A minibinder against a Solirubrobacterales transcriptional repressor

The surface that the binder covered was largely helical, bordered by strands and loops, and it belonged to a transcriptional repressor from Solirubrobacterales. All structures and outcomes described here were computed, and none was measured in an experiment.

The target, possibly one domain of the full protein, had the sequence: MAHMAHEGWLEHANAVLRGAGLRASAGRSAVVELLGRQSCLLTAQEIADRLRETHSAGSTATVYRALETLHELGLVRRFDSGEGVARYEPVDPSGDHHHHVVMEDSGDVVPFEDPELERAIEGLGERLGLVVTSHDIILRARPALDSG

The starting binder, of 73 residues, was: GVRMKKVDIDGTDVYLIFDRDAHGRPQVFADADTPNPPDPEFIRRLKDEALRLMEAGVSDDDIERVIEELIRR

Predicted complex (target, then binder):
Amino acid sequence: MAHMAHEGWLEHANAVLRGAGLRASAGRSAVVELLGRQSCLLTAQEIADRLRETHSAGSTATVYRALETLHELGLVRRFDSGEGVARYEPVDPSGDHHHHVVMEDSGDVVPFEDPELERAIEGLGERLGLVVTSHDIILRARPALDSG
Amino acid sequence: GVRMKKVDIDGTDVYLIFDRDAHGRPQVFADADTPNPPDPEFIRRLKDEALRLMEAGVSDDDIERVIEELIRR
Repeated sequence: MAHMAHEGWLEHANAVLRGAGLRASAGRSAVVELLGRQSCLLTAQEIADRLRETHSAGSTATVYRALETLHELGLVRRFDSGEGVARYEPVDPSGDHHHHVVMEDSGDVVPFEDPELERAIEGLGERLGLVVTSHDIILRARPALDSG
Repeated sequence: GVRMKKVDIDGTDVYLIFDRDAHGRPQVFADADTPNPPDPEFIRRLKDEALRLMEAGVSDDDIERVIEELIRR
């Protein structure tokens, strides 16, 4: 998983927010901190619920306003996980060849990177006589059965 | 899928937020620029009506239009 990219994102996000001249906001800071730590893409409600558990932010609406600001600044993007459900993903300043797993049982969205997959896609392009300019992979999955 | 609409209720800006939870179920929130917004019962009725319209499958644009009409009354 791209854990290091999320840590770099926190530093990047704080720099962008300072450069935009925005006043300090405990609610926005809490959202930024949470997004920098999470490996799953969360809905706004899930973000609010987690911040409420730690007493880190005000109302759910405060979370929505913070996310809108981050989106306007290009620090997050909205990922449609199905049925109009929006989840928020930090925008990695390094660019990013990563993909997503949507867990069918929970609705969780987990980003992943796999260099072998990337090489396989490049190899496929060569076999077809193509230069692949982009690709976007979403896996839909459930946990494997535990009993063997 | 997230919409945020600013409306004026008795001189106070109120933000209505329309979203869906992780299971796709509609949700509506309201936020005001003041801790004591005017007419909290009316704000609650706006939220309830917006939620009902979302559950009925009414488009986002039509929901906003209905909300604007209710505020004009």

The binder faced the target mainly with three strands. Its Val2, Met4, Ile17, Asp19 and Phe29 gathered around the target's Tyr64, while its Asp31 and Asp33 formed salt bridges with the target's Arg65. Each step altered the running best, initially this design, and was compared with it.

Step 1 combined M4Y and I17W. The binder's Met4, in the first strand, lay against the target's Tyr64 and Arg65, and Ile17, in the second, against Ala61 and Tyr64. The pair was predicted to be severely damaging. No reliable binding arrangement emerged. Two larger aromatic side chains may have crowded the same patch, but their effects could not be separated.

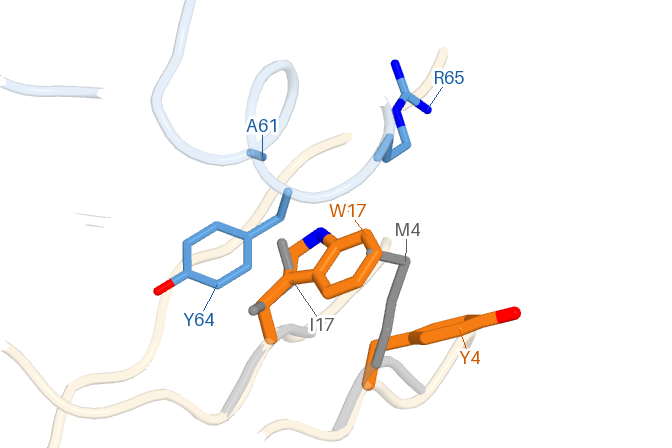
I17W and M4Y overlaid on the earlier pose near Ala61, Tyr64 and Arg65, with old side chains gray, new ones orange and target residues blue. Each close-up shows one of several predicted models, with close polar atoms joined by dashes; the text counts only contacts that most of the models share.

Step 2 made D21N and D31T. The binder's Asp21 only grazed the target's Val85, whereas Asp31, in the third strand, rested on Ala61 and paired with Arg65. Computed binding fell steeply, and the binder could not be placed with confidence. Both substitutions removed a negative charge, and the loss of the partner for Arg65 seemed the likelier cause.

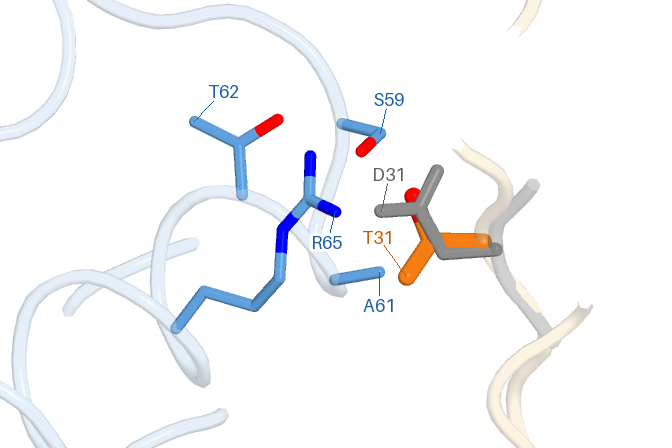
D31T overlaid on the earlier pose near the target's Ala61, Thr62 and Arg65.

Step 3 introduced R20M in the second strand, where the binder's Arg20 leaned on the target's loop residue Gly84. It was predicted to be neutral and was not kept. Methionine touched both Gly84 and Val85, suggesting that the positive charge contributed little here.

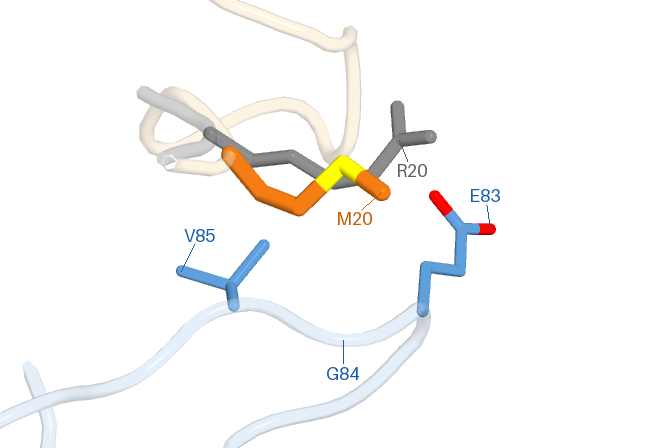
R20M beside the target's Glu83, Gly84 and Val85.

Step 4 paired D19E with R20L. The binder's Asp19, in the second strand, pressed against the target's Tyr64 and hydrogen-bonded to it, and Arg20 touched Gly84. The result was a large predicted loss, with no dependable pose. Glutamate keeps the charge of aspartate but is one carbon longer, which may have misplaced the hydrogen bond, although leucine could also have contributed.

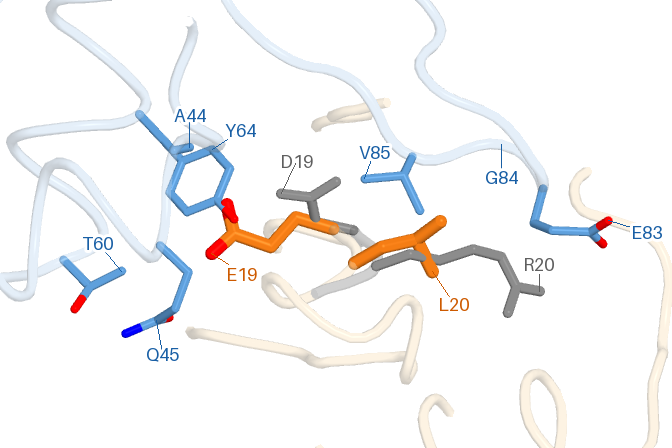
D19E and R20L overlaid on the earlier pose near the target's Tyr64, Gly84 and Val85.

Step 5 joined G1A to D19E. The binder's terminal Gly1 scarcely reached the target's Gly84, and Asp19 held Tyr64 as before. This pair was predicted to weaken binding sharply, again leaving the binder's position uncertain. Because steps 4 and 5 shared D19E, suspicion fell on the longer acid.

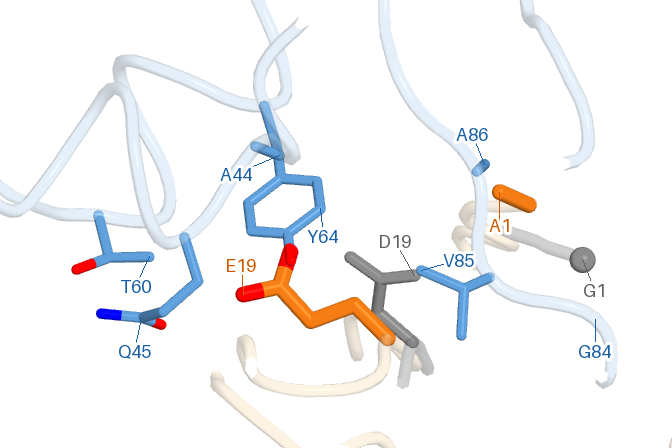
D19E and G1A overlaid on the earlier pose near the target's Tyr64, Gly84 and Ala86.

Step 6 comprised F29I and N36E. The binder's Phe29, in the third strand, lay across the target's Gln45, Thr60 and Tyr64, while Asn36, in a loop, had no lasting contact. The pair was predicted to be beneficial and became the running best. Ile29 retained only Tyr64, and Glu36 stayed clear of the target, so the contacts did not explain the gain. Isoleucine's preference for strands may have helped, but neither substitution was tested alone.

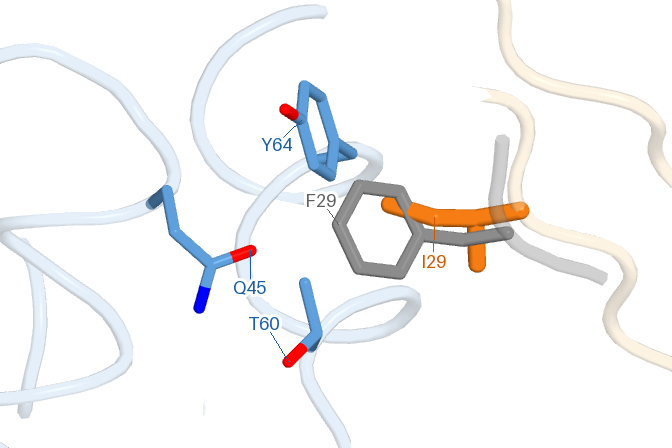
F29I beside the target's Gln45, Thr60 and Tyr64.

In step 7 the substitutions were D19G and A22L. The binder's Asp19 bonded to the target's Tyr64, and Ala22, in a loop, brushed Thr43, Glu46, Val85 and Arg87. They were predicted to be highly deleterious, and no credible complex formed. Glycine lacks a side chain to bond with Tyr64 and tends to loosen strands, though leucine might also have suited its largely polar surroundings poorly.

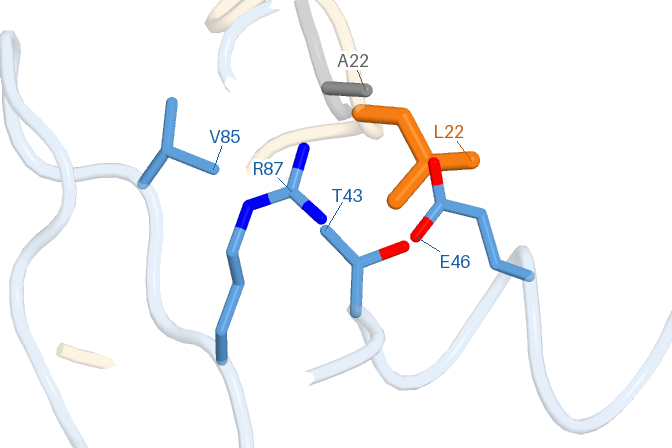
A22L overlaid on the earlier pose near the target's Thr43, Glu46, Val85 and Arg87.

Step 8 made D21N alone, where the binder's Asp21 skimmed the target's Val85. Computed binding was essentially unchanged, and the running best stood. Asparagine made the same faint contact. This pointed to D31T as the harmful substitution in step 2, although the background design had since changed.

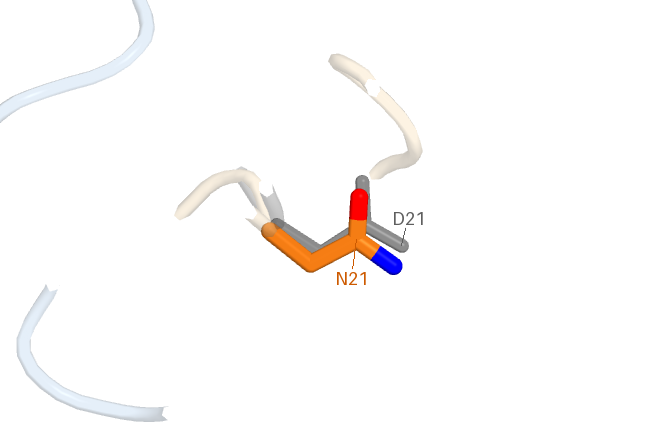
D21N, with no target residue close enough to be drawn.

Step 9 combined G1A and G24D. The binder's Gly1 lay just within reach of the target's Gly84, and Gly24, at the start of the third strand, was similarly near Glu83 and Val85. A large predicted loss followed, without a trustworthy pose. Aspartate may have been repelled by Glu83 or strained a backbone suited to glycine, but G1A could not be cleared.

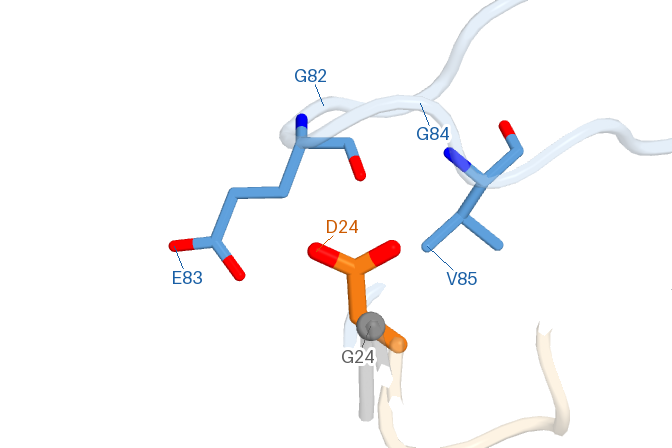
G24D overlaid on the earlier pose near the target's Glu83, Gly84 and Val85.

Step 10 introduced V2W and A22W, both in loops. The binder's Val2 rested on the target's Tyr64, and Ala22 lightly touched the patch around Glu46. The pair was predicted to be deleterious and was dropped. Trp2 kept Tyr64 and hydrogen-bonded to Tyr88, Trp22 reached the target's Ser106 and Gly107, and Ile29 gained Thr60, while Arg20 lost Gly84. The added contacts brought no predicted advantage, perhaps because the bulky rings disturbed the fit.

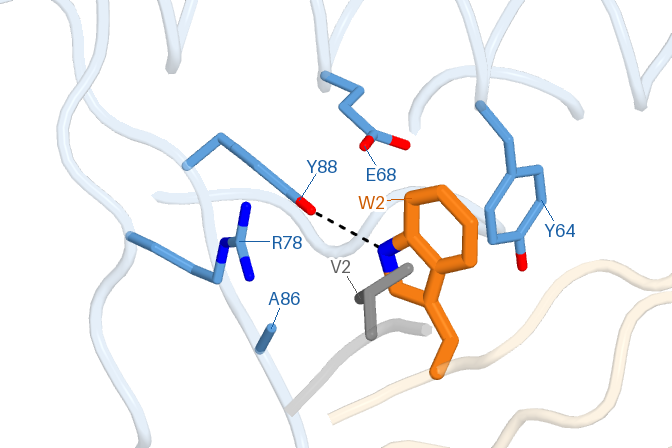
V2W among the target's Tyr64, Arg78, Ala86 and Tyr88.

Step 11 made I17W by itself, replacing the binder's isoleucine that sat against the target's Ala61 and Tyr64. It was predicted to strengthen binding and was carried forward. Trp17 lay against Tyr64 and Arg65 and hydrogen-bonded to Glu68. Around it, the binder's Val2 moved from Tyr64 to Ala86, Met4 left Arg65, and Ile29 gained Thr60 and Ala61. Tryptophan probably suited this site because it offers both a broad ring and a hydrogen-bond donor. The predicted loss in step 1 therefore seemed to reflect M4Y, or crowding with Tyr4 or Phe29.

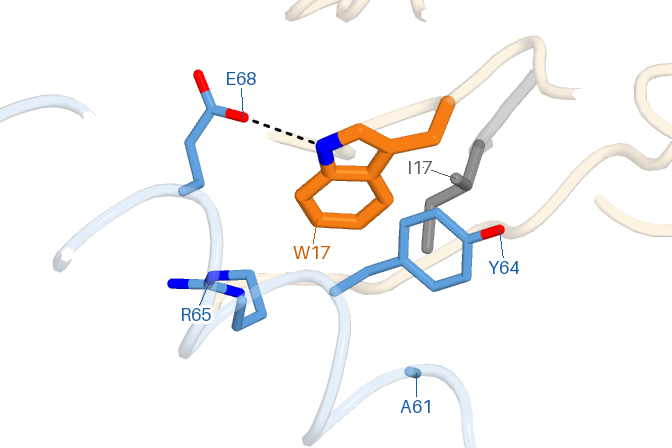
I17W beside the target's Ala61, Tyr64, Arg65 and Glu68.

Step 12 paired A22Q with Q27V. The binder's Ala22 made only glancing contacts around the target's Glu46, while Gln27, in the third strand, touched and hydrogen-bonded to Gln45. Computed binding went up, and this became the running best. Gln22 settled against Glu46, Val27 kept contact with Gln45 without the hydrogen bond, and the binder's Asp21 also reached Gln45. Glutamine may have suited the polar patch and valine may have steadied the strand, but the credit could not be divided.

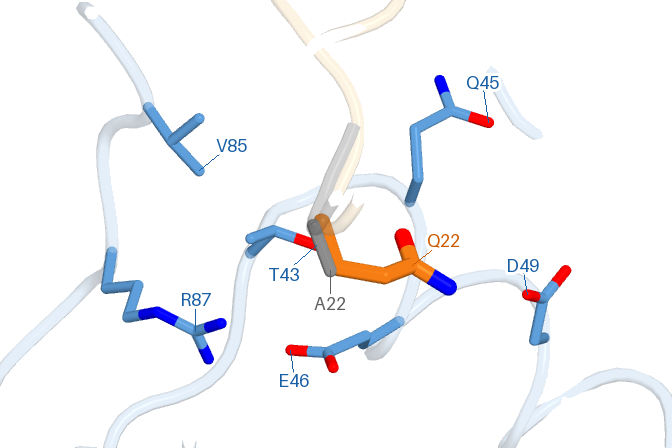
A22Q near the target's Gln45, Glu46, Val85 and Arg87.

Step 13 made Y15W and R20Q in the second strand. The binder's Tyr15 lay on the target's Arg65, and Arg20 by now only skirted Glu83, Gly84 and Val85. The pair was predicted to be very damaging. Trp15 still met Arg65 and Gln20 touched Val85, but the binder's Asp21 and Val27 both lost Gln45. The larger ring may have tilted the sheet, though an effect of R20Q was not excluded.

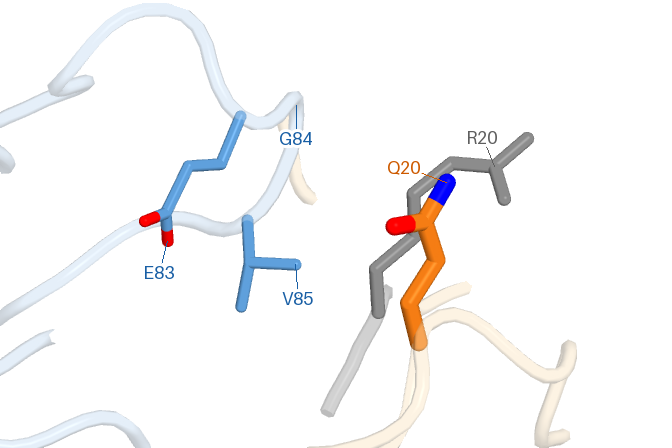
R20Q beside the target's Glu83, Gly84 and Val85.

Step 14 brought I29L and A32R into the third strand. The binder's Ile29 covered the target's Thr60, Ala61 and Tyr64, and Ala32 was at the fringe of Arg65. Computed binding dropped heavily, and no convincing pose remained. Leucine branches differently and may have fitted poorly, or the new arginine may have repelled Arg65.

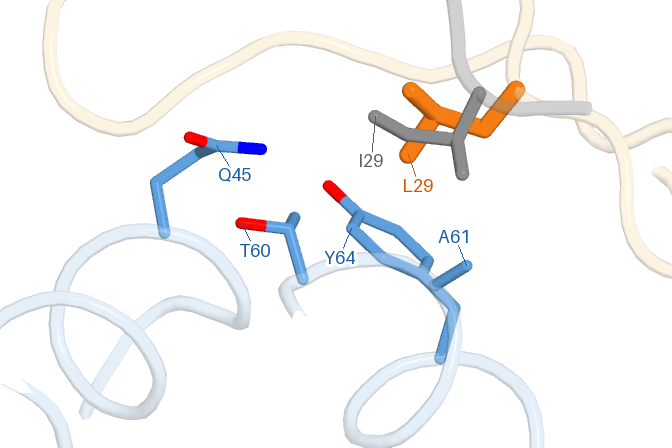
I29L overlaid on the earlier pose near the target's Thr60, Ala61 and Tyr64.

Step 15 combined D19E and D33V. The binder's Asp19 bonded to the target's Tyr64, and Asp33, in a loop, paired with Arg65. They were predicted to weaken binding greatly. The binder took up a different pose, with Glu19 hydrogen-bonded to the target's His71 and salt-bridged to Arg78, and Val33 against Tyr64. Disturbing both polar anchors probably released the original arrangement.

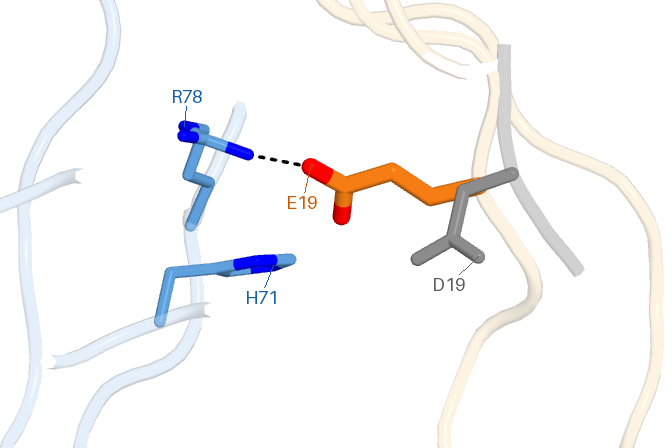
D19E near the target's His71 and Arg78, with the old binder overlaid on the new pose.

Step 16 made the single substitution D19Y at the binder's aspartate that bonded to the target's Tyr64. It was predicted to be strongly deleterious, and the binder found no well-defined position. Tyrosine can form hydrogen bonds, but its hydroxyl probably lay too far out to replace the short carboxylate.

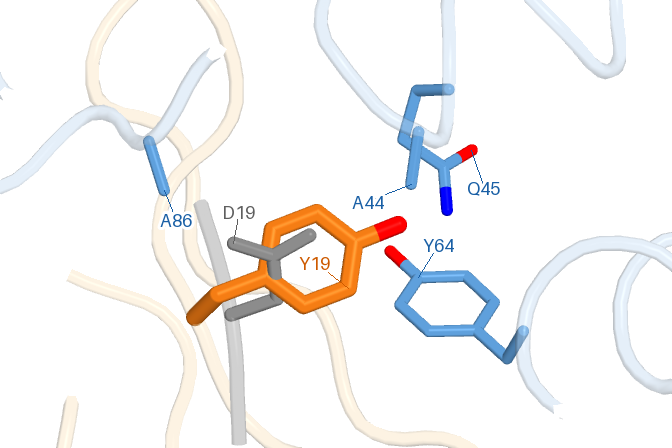
D19Y overlaid on the earlier pose near the target's Ala44, Gln45, Tyr64 and Ala86.

Step 17 made D19A, at the same binder position facing the target's Tyr64. This too gave a large predicted loss and an unresolved pose. Alanine is too small to clash, so crowding could not account for every result here. The variants together suggested a need for a hydrogen-bond acceptor with the reach of aspartate.

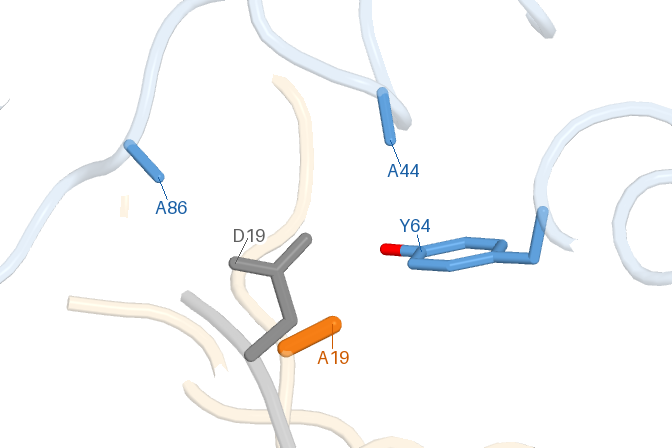
D19A overlaid on the earlier pose near the target's Ala44, Tyr64 and Ala86.

The best design overall came from step 12 and carried I17W, A22Q, Q27V, F29I and N36E. It showed a large predicted gain over the start, with a confidently modelled interface. Its sequence was: GVRMKKVDIDGTDVYLWFDRDQHGRPVVIADADTPEPPDPEFIRRLKDEALRLMEAGVSDDDIERVIEELIRR

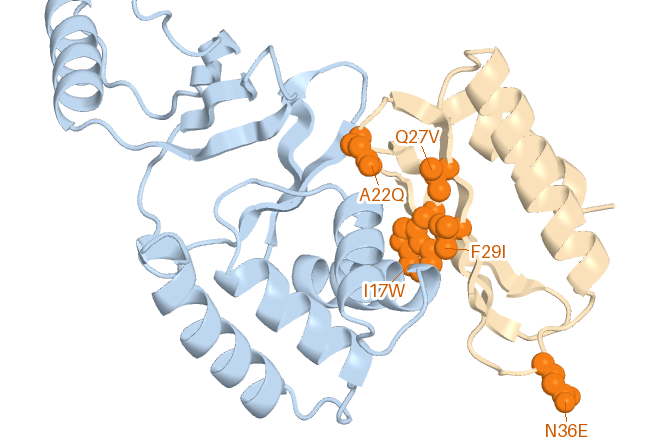
The final complex, with the target pale blue, the binder pale orange and side chains that differ from the start as orange spheres.

The predictions favored a binder built around the target's Tyr64 and Arg65. For Tyr64, they favored the binder's Asp19 as a short hydrogen-bond acceptor, Ile29 as a compact hydrophobic neighbor that also covered Thr60 and Ala61, and Trp17 as a broad ring that also bonded to Glu68. For Arg65, they favored keeping the binder's acidic Asp31 and Asp33, with Tyr15 alongside. At the edge, the binder's Val27 and Gln22 were favored together, against the target's Gln45 and Glu46.

The predictions argued most firmly against replacing the binder's Asp19, even with glutamate. On the weaker evidence of paired substitutions, they also disfavored removing the acids facing the target's Arg65 or adding a positive charge near it, placing an acid at binder position 24, using leucine at 29, and putting larger aromatic side chains at 2, 4, 15 or 22.